# Substitutions in a minibinder against a MarR family regulator

The target was a MarR family transcriptional regulator from Rhodospirillaceae.

Target sequence: MPPPLPTTPVPALVLPQQRLLLQLVAMSGDIAVTHTAPSSILWRTLDECVAQRWVDRTEISPGVYKVTLRPRGRAIARAEEAGAPPGADT

Starting minibinder sequence: GSKLSKEELKIALNFAKALKNNPAQAEIIFEVIANNPEKFVKIFEKFGISIKELIKILKKMLKAIPKDSKSVRKKLRRAIKAFEKLEKKLQ

All structures and changes in binding described here came from prediction, and none was measured.

## Round 1: Lys39 to Tyr

With the binder's Lys39 changed to Tyr, predicted binding fell sharply. The lysine, in helix 3, had rested against target Ser28 and hydrogen-bonded to the backbone of target Asp30. The variant could not be placed reliably, so a poor fit of the rigid ring beside this loop was only a conjecture.

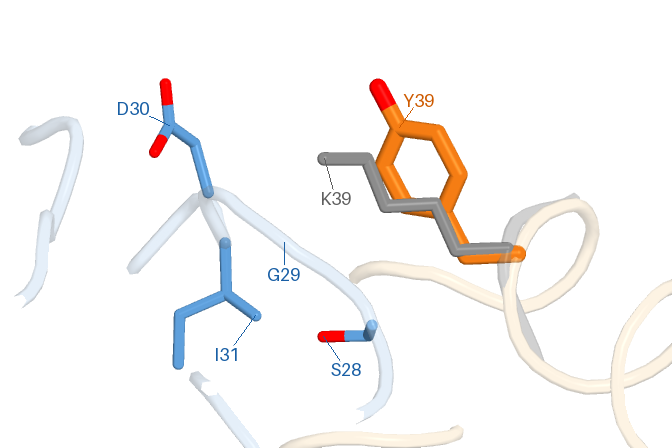
Lys39 to Tyr, with the old side chain in gray, the new one in orange and target Ser28 through Ile31 in blue. Here and below, any dashes link polar atoms that lie close in one sampled model; the discussion ignores those that don't recur across predictions.

## Round 2: Lys10 to Arg

Against the starting design, the Lys10 to Arg variant won on predicted affinity and became the running best. Both side chains reached from helix 1 to target Glu80, but only lysine formed a salt bridge, so the contacts did not explain the gain.

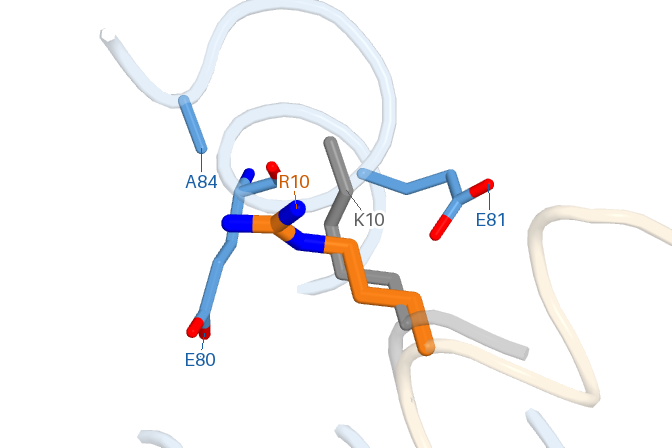
Lys10 to Arg beside target Glu80, Glu81 and Ala84.

## Round 3: Glu8 to Ile

The computed effect of Glu8 to Ile on binding was a large reduction. The glutamate had only grazed target Met27, and isoleucine made no lasting contact. Farther along helix 1, however, Phe15 lost its packing against target Leu20, Leu24 and Met27, suggesting that the helix sat less well.

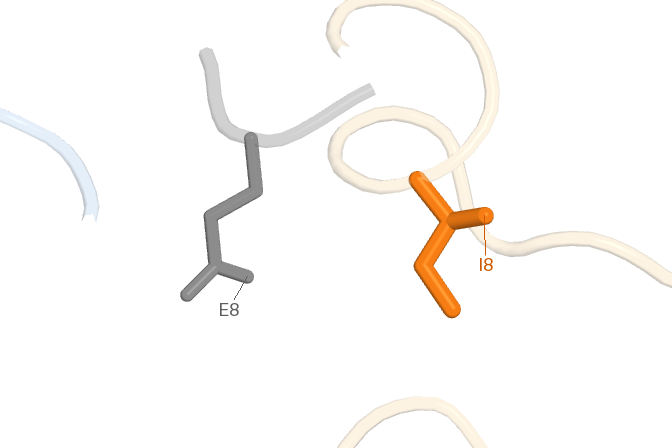
Glu8 to Ile, with the previous binder superimposed on the new pose.

## Round 4: Phe40 to Tyr

With Phe40 to Tyr in place, modelled binding rose, and the substitution was carried forward. The ring in helix 3 still lay against target Leu24 and Ser28, while hydrogen bonds formed to Ser28 and the Leu24 backbone. The added hydroxyl probably helped by satisfying polar groups without sacrificing packing.

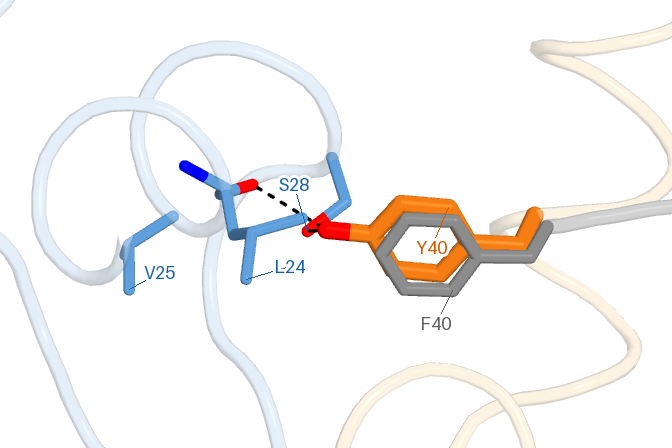
Phe40 to Tyr near target Leu24, Val25 and Ser28.

## Round 5: Glu27 to Met

Against the running best, the Glu27 to Met variant lost heavily on predicted affinity. The glutamate, in helix 2, had brushed target Ile41. Although more hydrophobic, methionine found no stable partner and the binder adopted a different pose, hinting that the charge helped orient the helix.

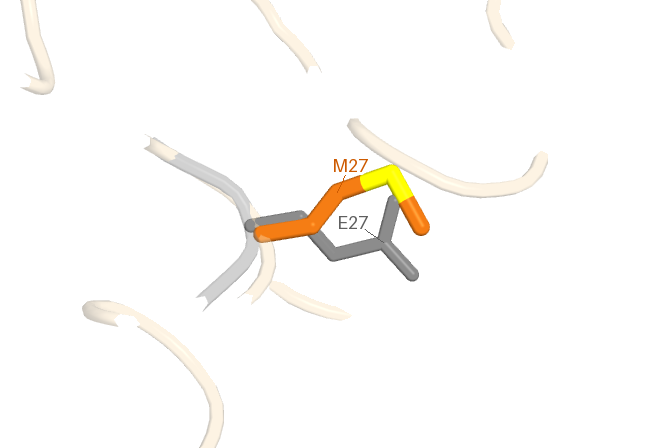
Glu27 to Met, with the previous binder overlaid on the new pose.

## Round 6: Ala12 to Val

The effect of Ala12 to Val on predicted binding was a steep decline. Neither residue engaged the target consistently, yet binder Ile28 lost contact with target Leu20. Valine is bulkier and less suited to helices than alanine, so it may have disturbed the interface indirectly from helix 1.

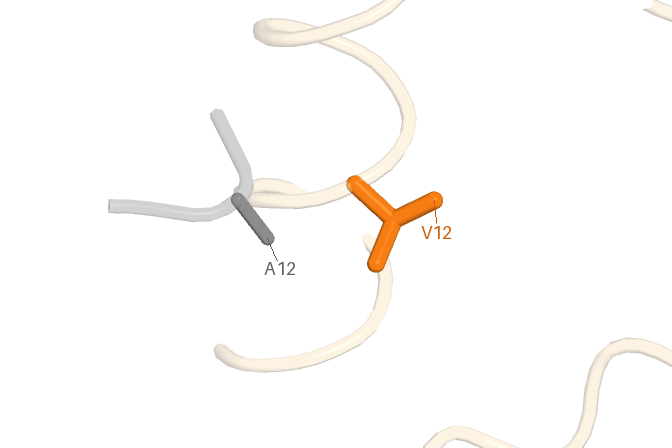
Ala12 to Val in the binder.

## Round 7: Glu7 to Arg

With Glu7 to Arg in helix 1, computed binding fell. The glutamate had lightly touched target Arg78, whereas the new arginine held no contact, plausibly because like charges repelled. Binder Arg10 also parted from target Glu80, and binder Ile11 from target Met27.

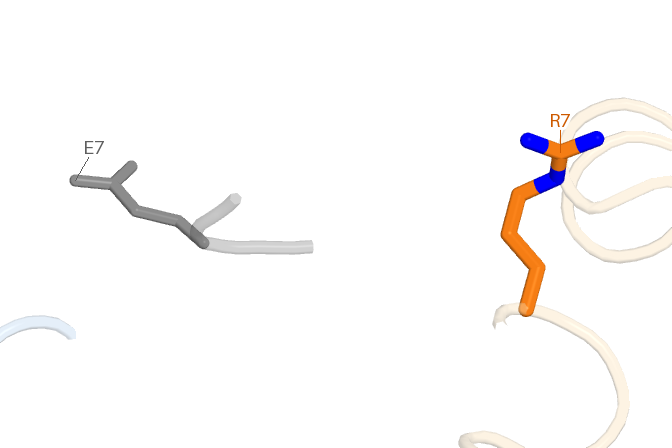
Glu7 to Arg, with the earlier binder aligned to the new pose.

## Round 8: Phe15 to Met and Glu31 to Asp

The variant combining Phe15 to Met with Glu31 to Asp won on predicted affinity by a wide margin and became the running best. In helix 1, phenylalanine had contacted target Leu20, Gln23 and Leu24, of which methionine kept only Leu24. In helix 2, the shorter aspartate preserved the contact with target Leu42, while binder Ile28 lost target Leu20.

Flexible methionine may have fitted more comfortably than the ring, but the contacts did not account for the gain, and neither substitution could be credited alone.

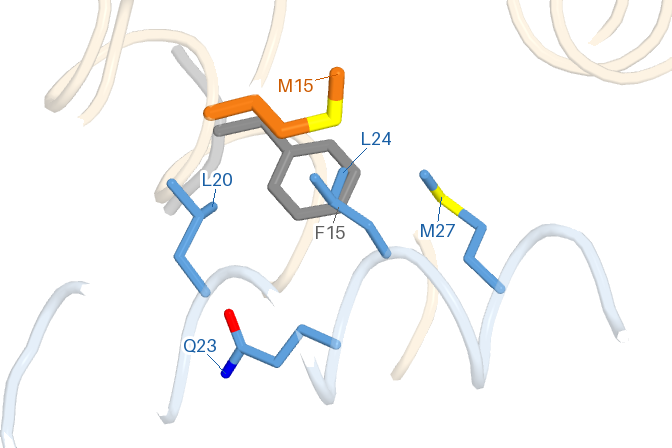
Phe15 to Met among target Leu20, Gln23, Leu24 and Met27.

## Round 9: Ala24 to Glu

Judged against the running best, the predicted effect of Ala24 to Glu was roughly neutral, and alanine was retained. The longer side chain in helix 2 turned a glancing contact with target Ile41 into fuller packing, but a carboxylate presumably had little to gain from a hydrocarbon partner.

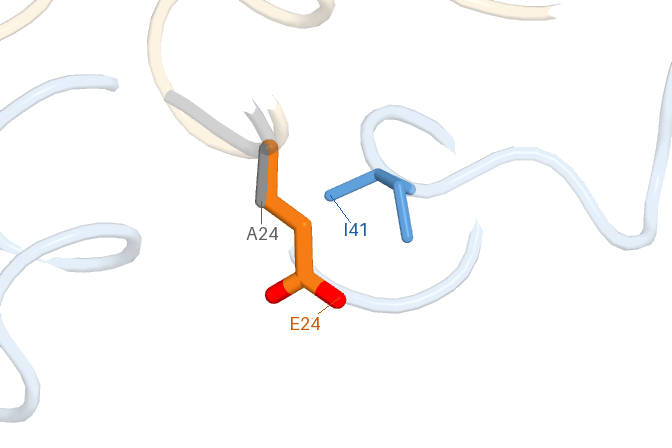
Ala24 to Glu next to target Ile41.

## Round 10: Glu27 to Ile and Asn36 to Met

With Glu27 to Ile and Asn36 to Met in place, predicted binding dropped steeply. Glu27 had lain against target Ile41. Asn36, in the loop between helices 2 and 3, had contacted target Ile31 and hydrogen-bonded to the backbone of target Ala32. No dependable pose emerged, and either hydrophobic replacement could have been responsible.

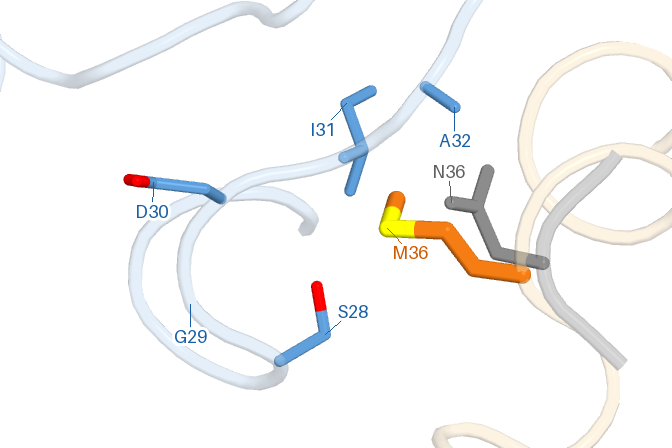
Asn36 to Met near target Ser28 through Ala32, with the variant superimposed on the earlier pose.

## Round 11: Asn36 to Leu

Against the running best, the Asn36 to Leu variant lost badly on computed affinity. The position's contacts with target Ile31 and Ala32 disappeared, and the binder docked differently. Leucine resembles asparagine in shape, but its side chain cannot hydrogen-bond, which suggested that the bond to Ala32 served as an anchor.

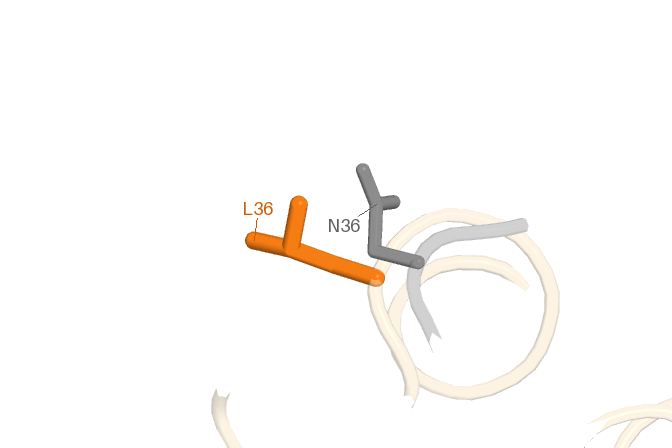
Asn36 to Leu, with the previous binder overlaid on the new pose.

## Round 12: Asn36 to Glu and Tyr40 to Phe

The joint effect of Asn36 to Glu and Tyr40 to Phe on modelled binding was a large reduction. Glutamate preserved the contact with target Ile31 and the bond to target Ala32. Phenylalanine touched target Leu24 but lacked tyrosine's hydrogen bonds and its packing against target Ser28, and binder Phe47 lost target Met27. Together with round 4, this implicated the missing hydroxyl, although a cost from Glu36 could not be excluded.

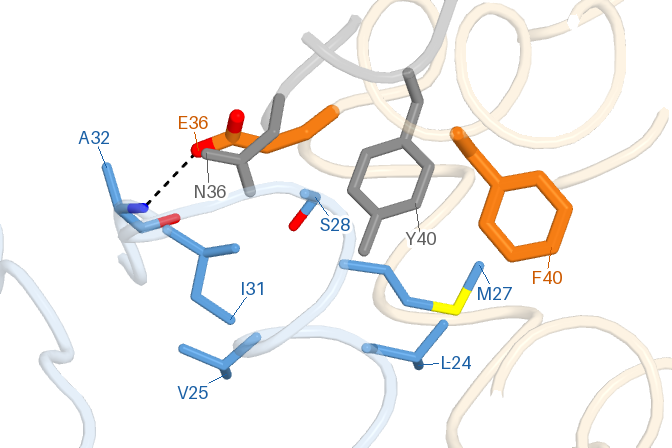
Tyr40 to Phe and Asn36 to Glu near target Leu24, Ser28, Ile31 and Ala32.

## Round 13: Met15 to Tyr

With Met15 to Tyr in place, predicted binding fell far below the running best. Methionine had rested on target Leu24, whereas tyrosine merely skimmed target Gln23. Binder Ile11 and Asn14 both lost their hold on Gln23, and binder Gln25 left target Pro16. New contacts from binder Ile28 to target Leu20 and binder Lys39 to target Ser28 apparently did not compensate. The large, polar-tipped ring may have crowded helix 1.

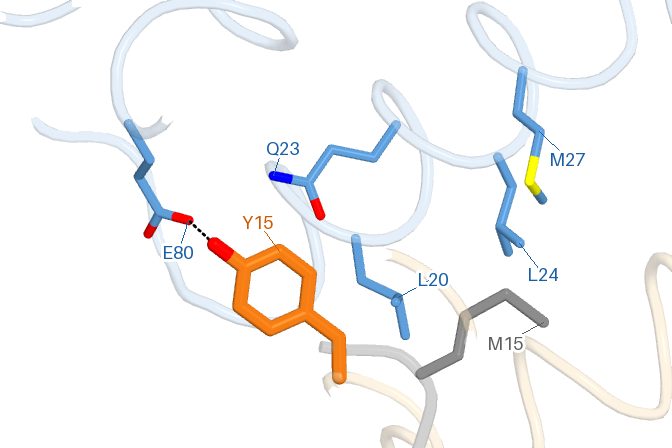
Met15 to Tyr among target Leu20, Gln23, Leu24 and Met27.

## Round 14: Val32 to Ile

The Val32 to Ile variant roughly tied with the running best on predicted affinity and was not adopted. Both side chains reached from helix 2 to target Leu24, Ile31 and Leu42, and binder Glu7 gained packing against target Arg78. The hydrophobic patch seemed to accept the extra carbon without rewarding it.

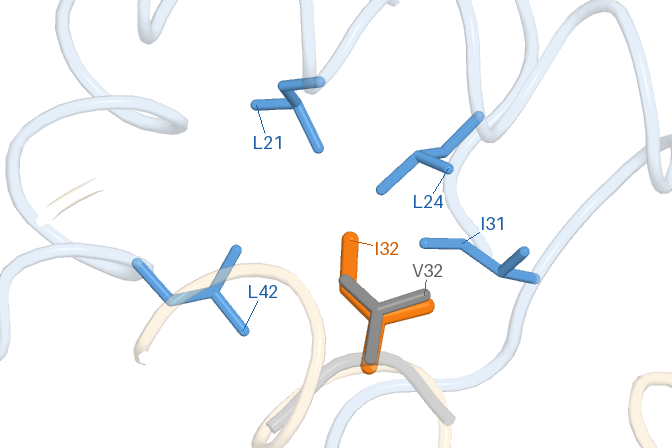
Val32 to Ile among target Leu21, Leu24, Ile31 and Leu42.

## Round 15: Glu7 to Ile

The computed effect of Glu7 to Ile on binding was about neutral, so glutamate stayed. A salt bridge with target Arg78 gave way to packing against the same residue. Read alongside round 7, this suggested that avoiding positive charge mattered more here than supplying negative charge.

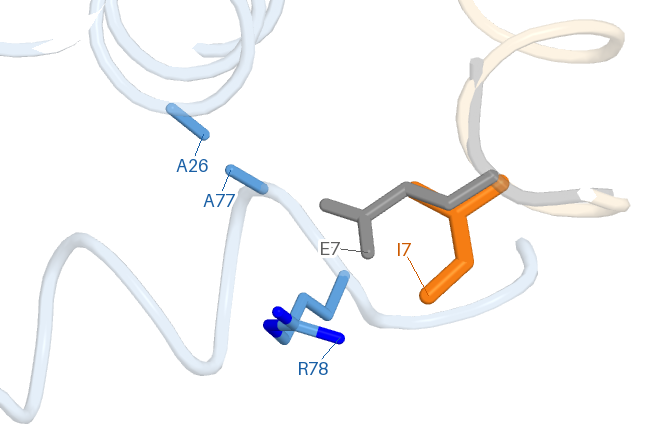
Glu7 to Ile beside target Ala26, Ala77 and Arg78.

## Round 16: Gln25 to Tyr and Asn36 to Ile

With Gln25 to Tyr and Asn36 to Ile together, predicted binding fell sharply. Gln25, in helix 2, had lain across target Pro16, Gln17 and Leu20, while Asn36 had bonded to target Ala32. The variant's placement was uncertain. Removing asparagine's hydrogen-bonding group could have sufficed, as round 11 implied, leaving the tyrosine's effect unknown.

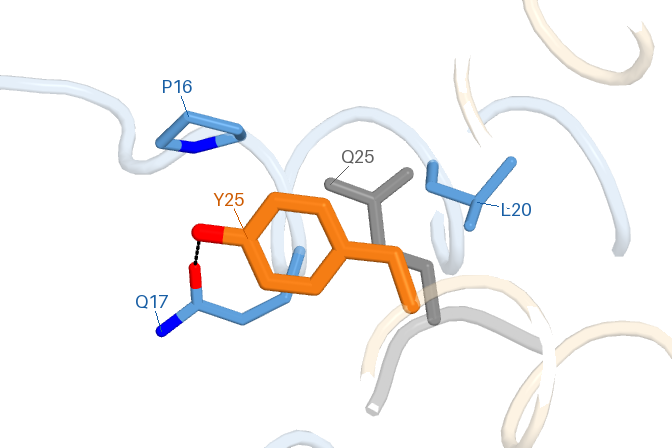
Gln25 to Tyr near target Pro16, Gln17 and Leu20.

## Round 17: Asp31 to Ala

Against the running best, the Asp31 to Ala variant lost heavily on modelled affinity. Alanine did not maintain aspartate's contact with target Leu42, and the pose shifted. Binder Gln25, Glu27 and Ile28 separated from target Pro16, Ile41 and Gln17, respectively. Since glutamate had also reached Leu42, the length or charge of an acidic side chain probably helped seat helix 2.

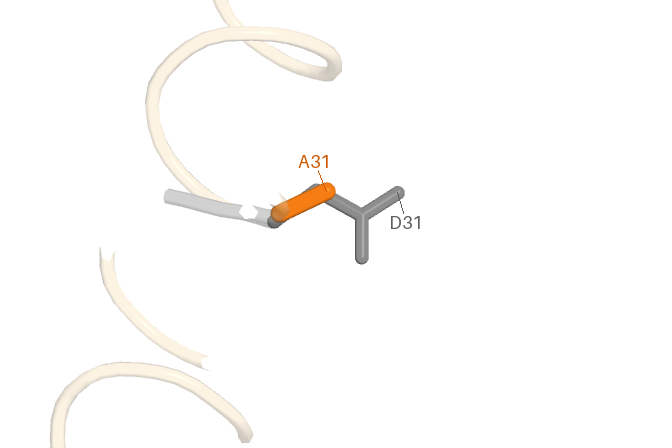
Asp31 to Ala, with the earlier binder aligned to the new pose.

## The best design and what the target favored

The best design came from round 8 and carried Lys10 to Arg, Phe15 to Met, Glu31 to Asp and Phe40 to Tyr. It was predicted to bind far better than the starting design, through a confidently modelled interface.

Final sequence: GSKLSKEELRIALNMAKALKNNPAQAEIIFDVIANNPEKYVKIFEKFGISIKELIKILKKMLKAIPKDSKSVRKKLRRAIKAFEKLEKKLQ

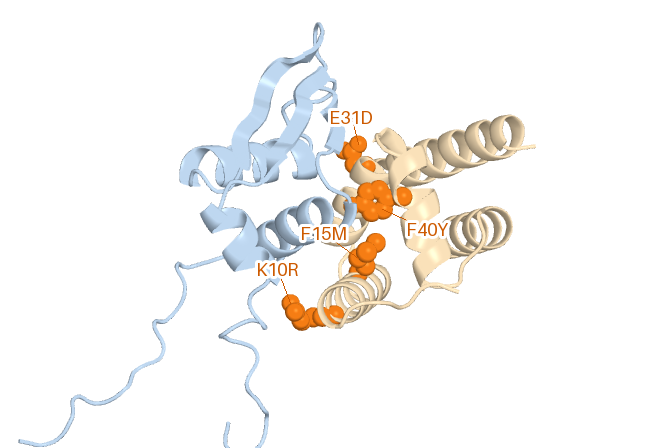
The final complex, with the target in pale blue, the binder in pale orange and the substituted side chains as orange spheres.

The predictions favored a hydrophobic center bordered by hydrogen bonds. Binder Ile28, Ile29 and Val32 covered a target surface that included Leu20, Leu24, Ile31, Ile41 and Leu42, while binder Ile11, Ile43 and Phe47 gathered around target Met27. At the border, binder Asn14 bonded to target Gln23, binder Asn36 and Lys39 to the target backbone, and binder Tyr40 to target Leu24 and Ser28.

Within the binder, the predictions preferred arginine at position 10, tyrosine at 40, a hydrogen-bonding side chain at 36, and methionine at 15 combined with aspartate at 31. They tolerated isoleucine at 7 or 32 and glutamate at 24. They disfavored positive charge at 7, tyrosine at 15 or 39, valine at 12, alanine at 31, and the hydrophobic replacements tried at 8, 27 and 36.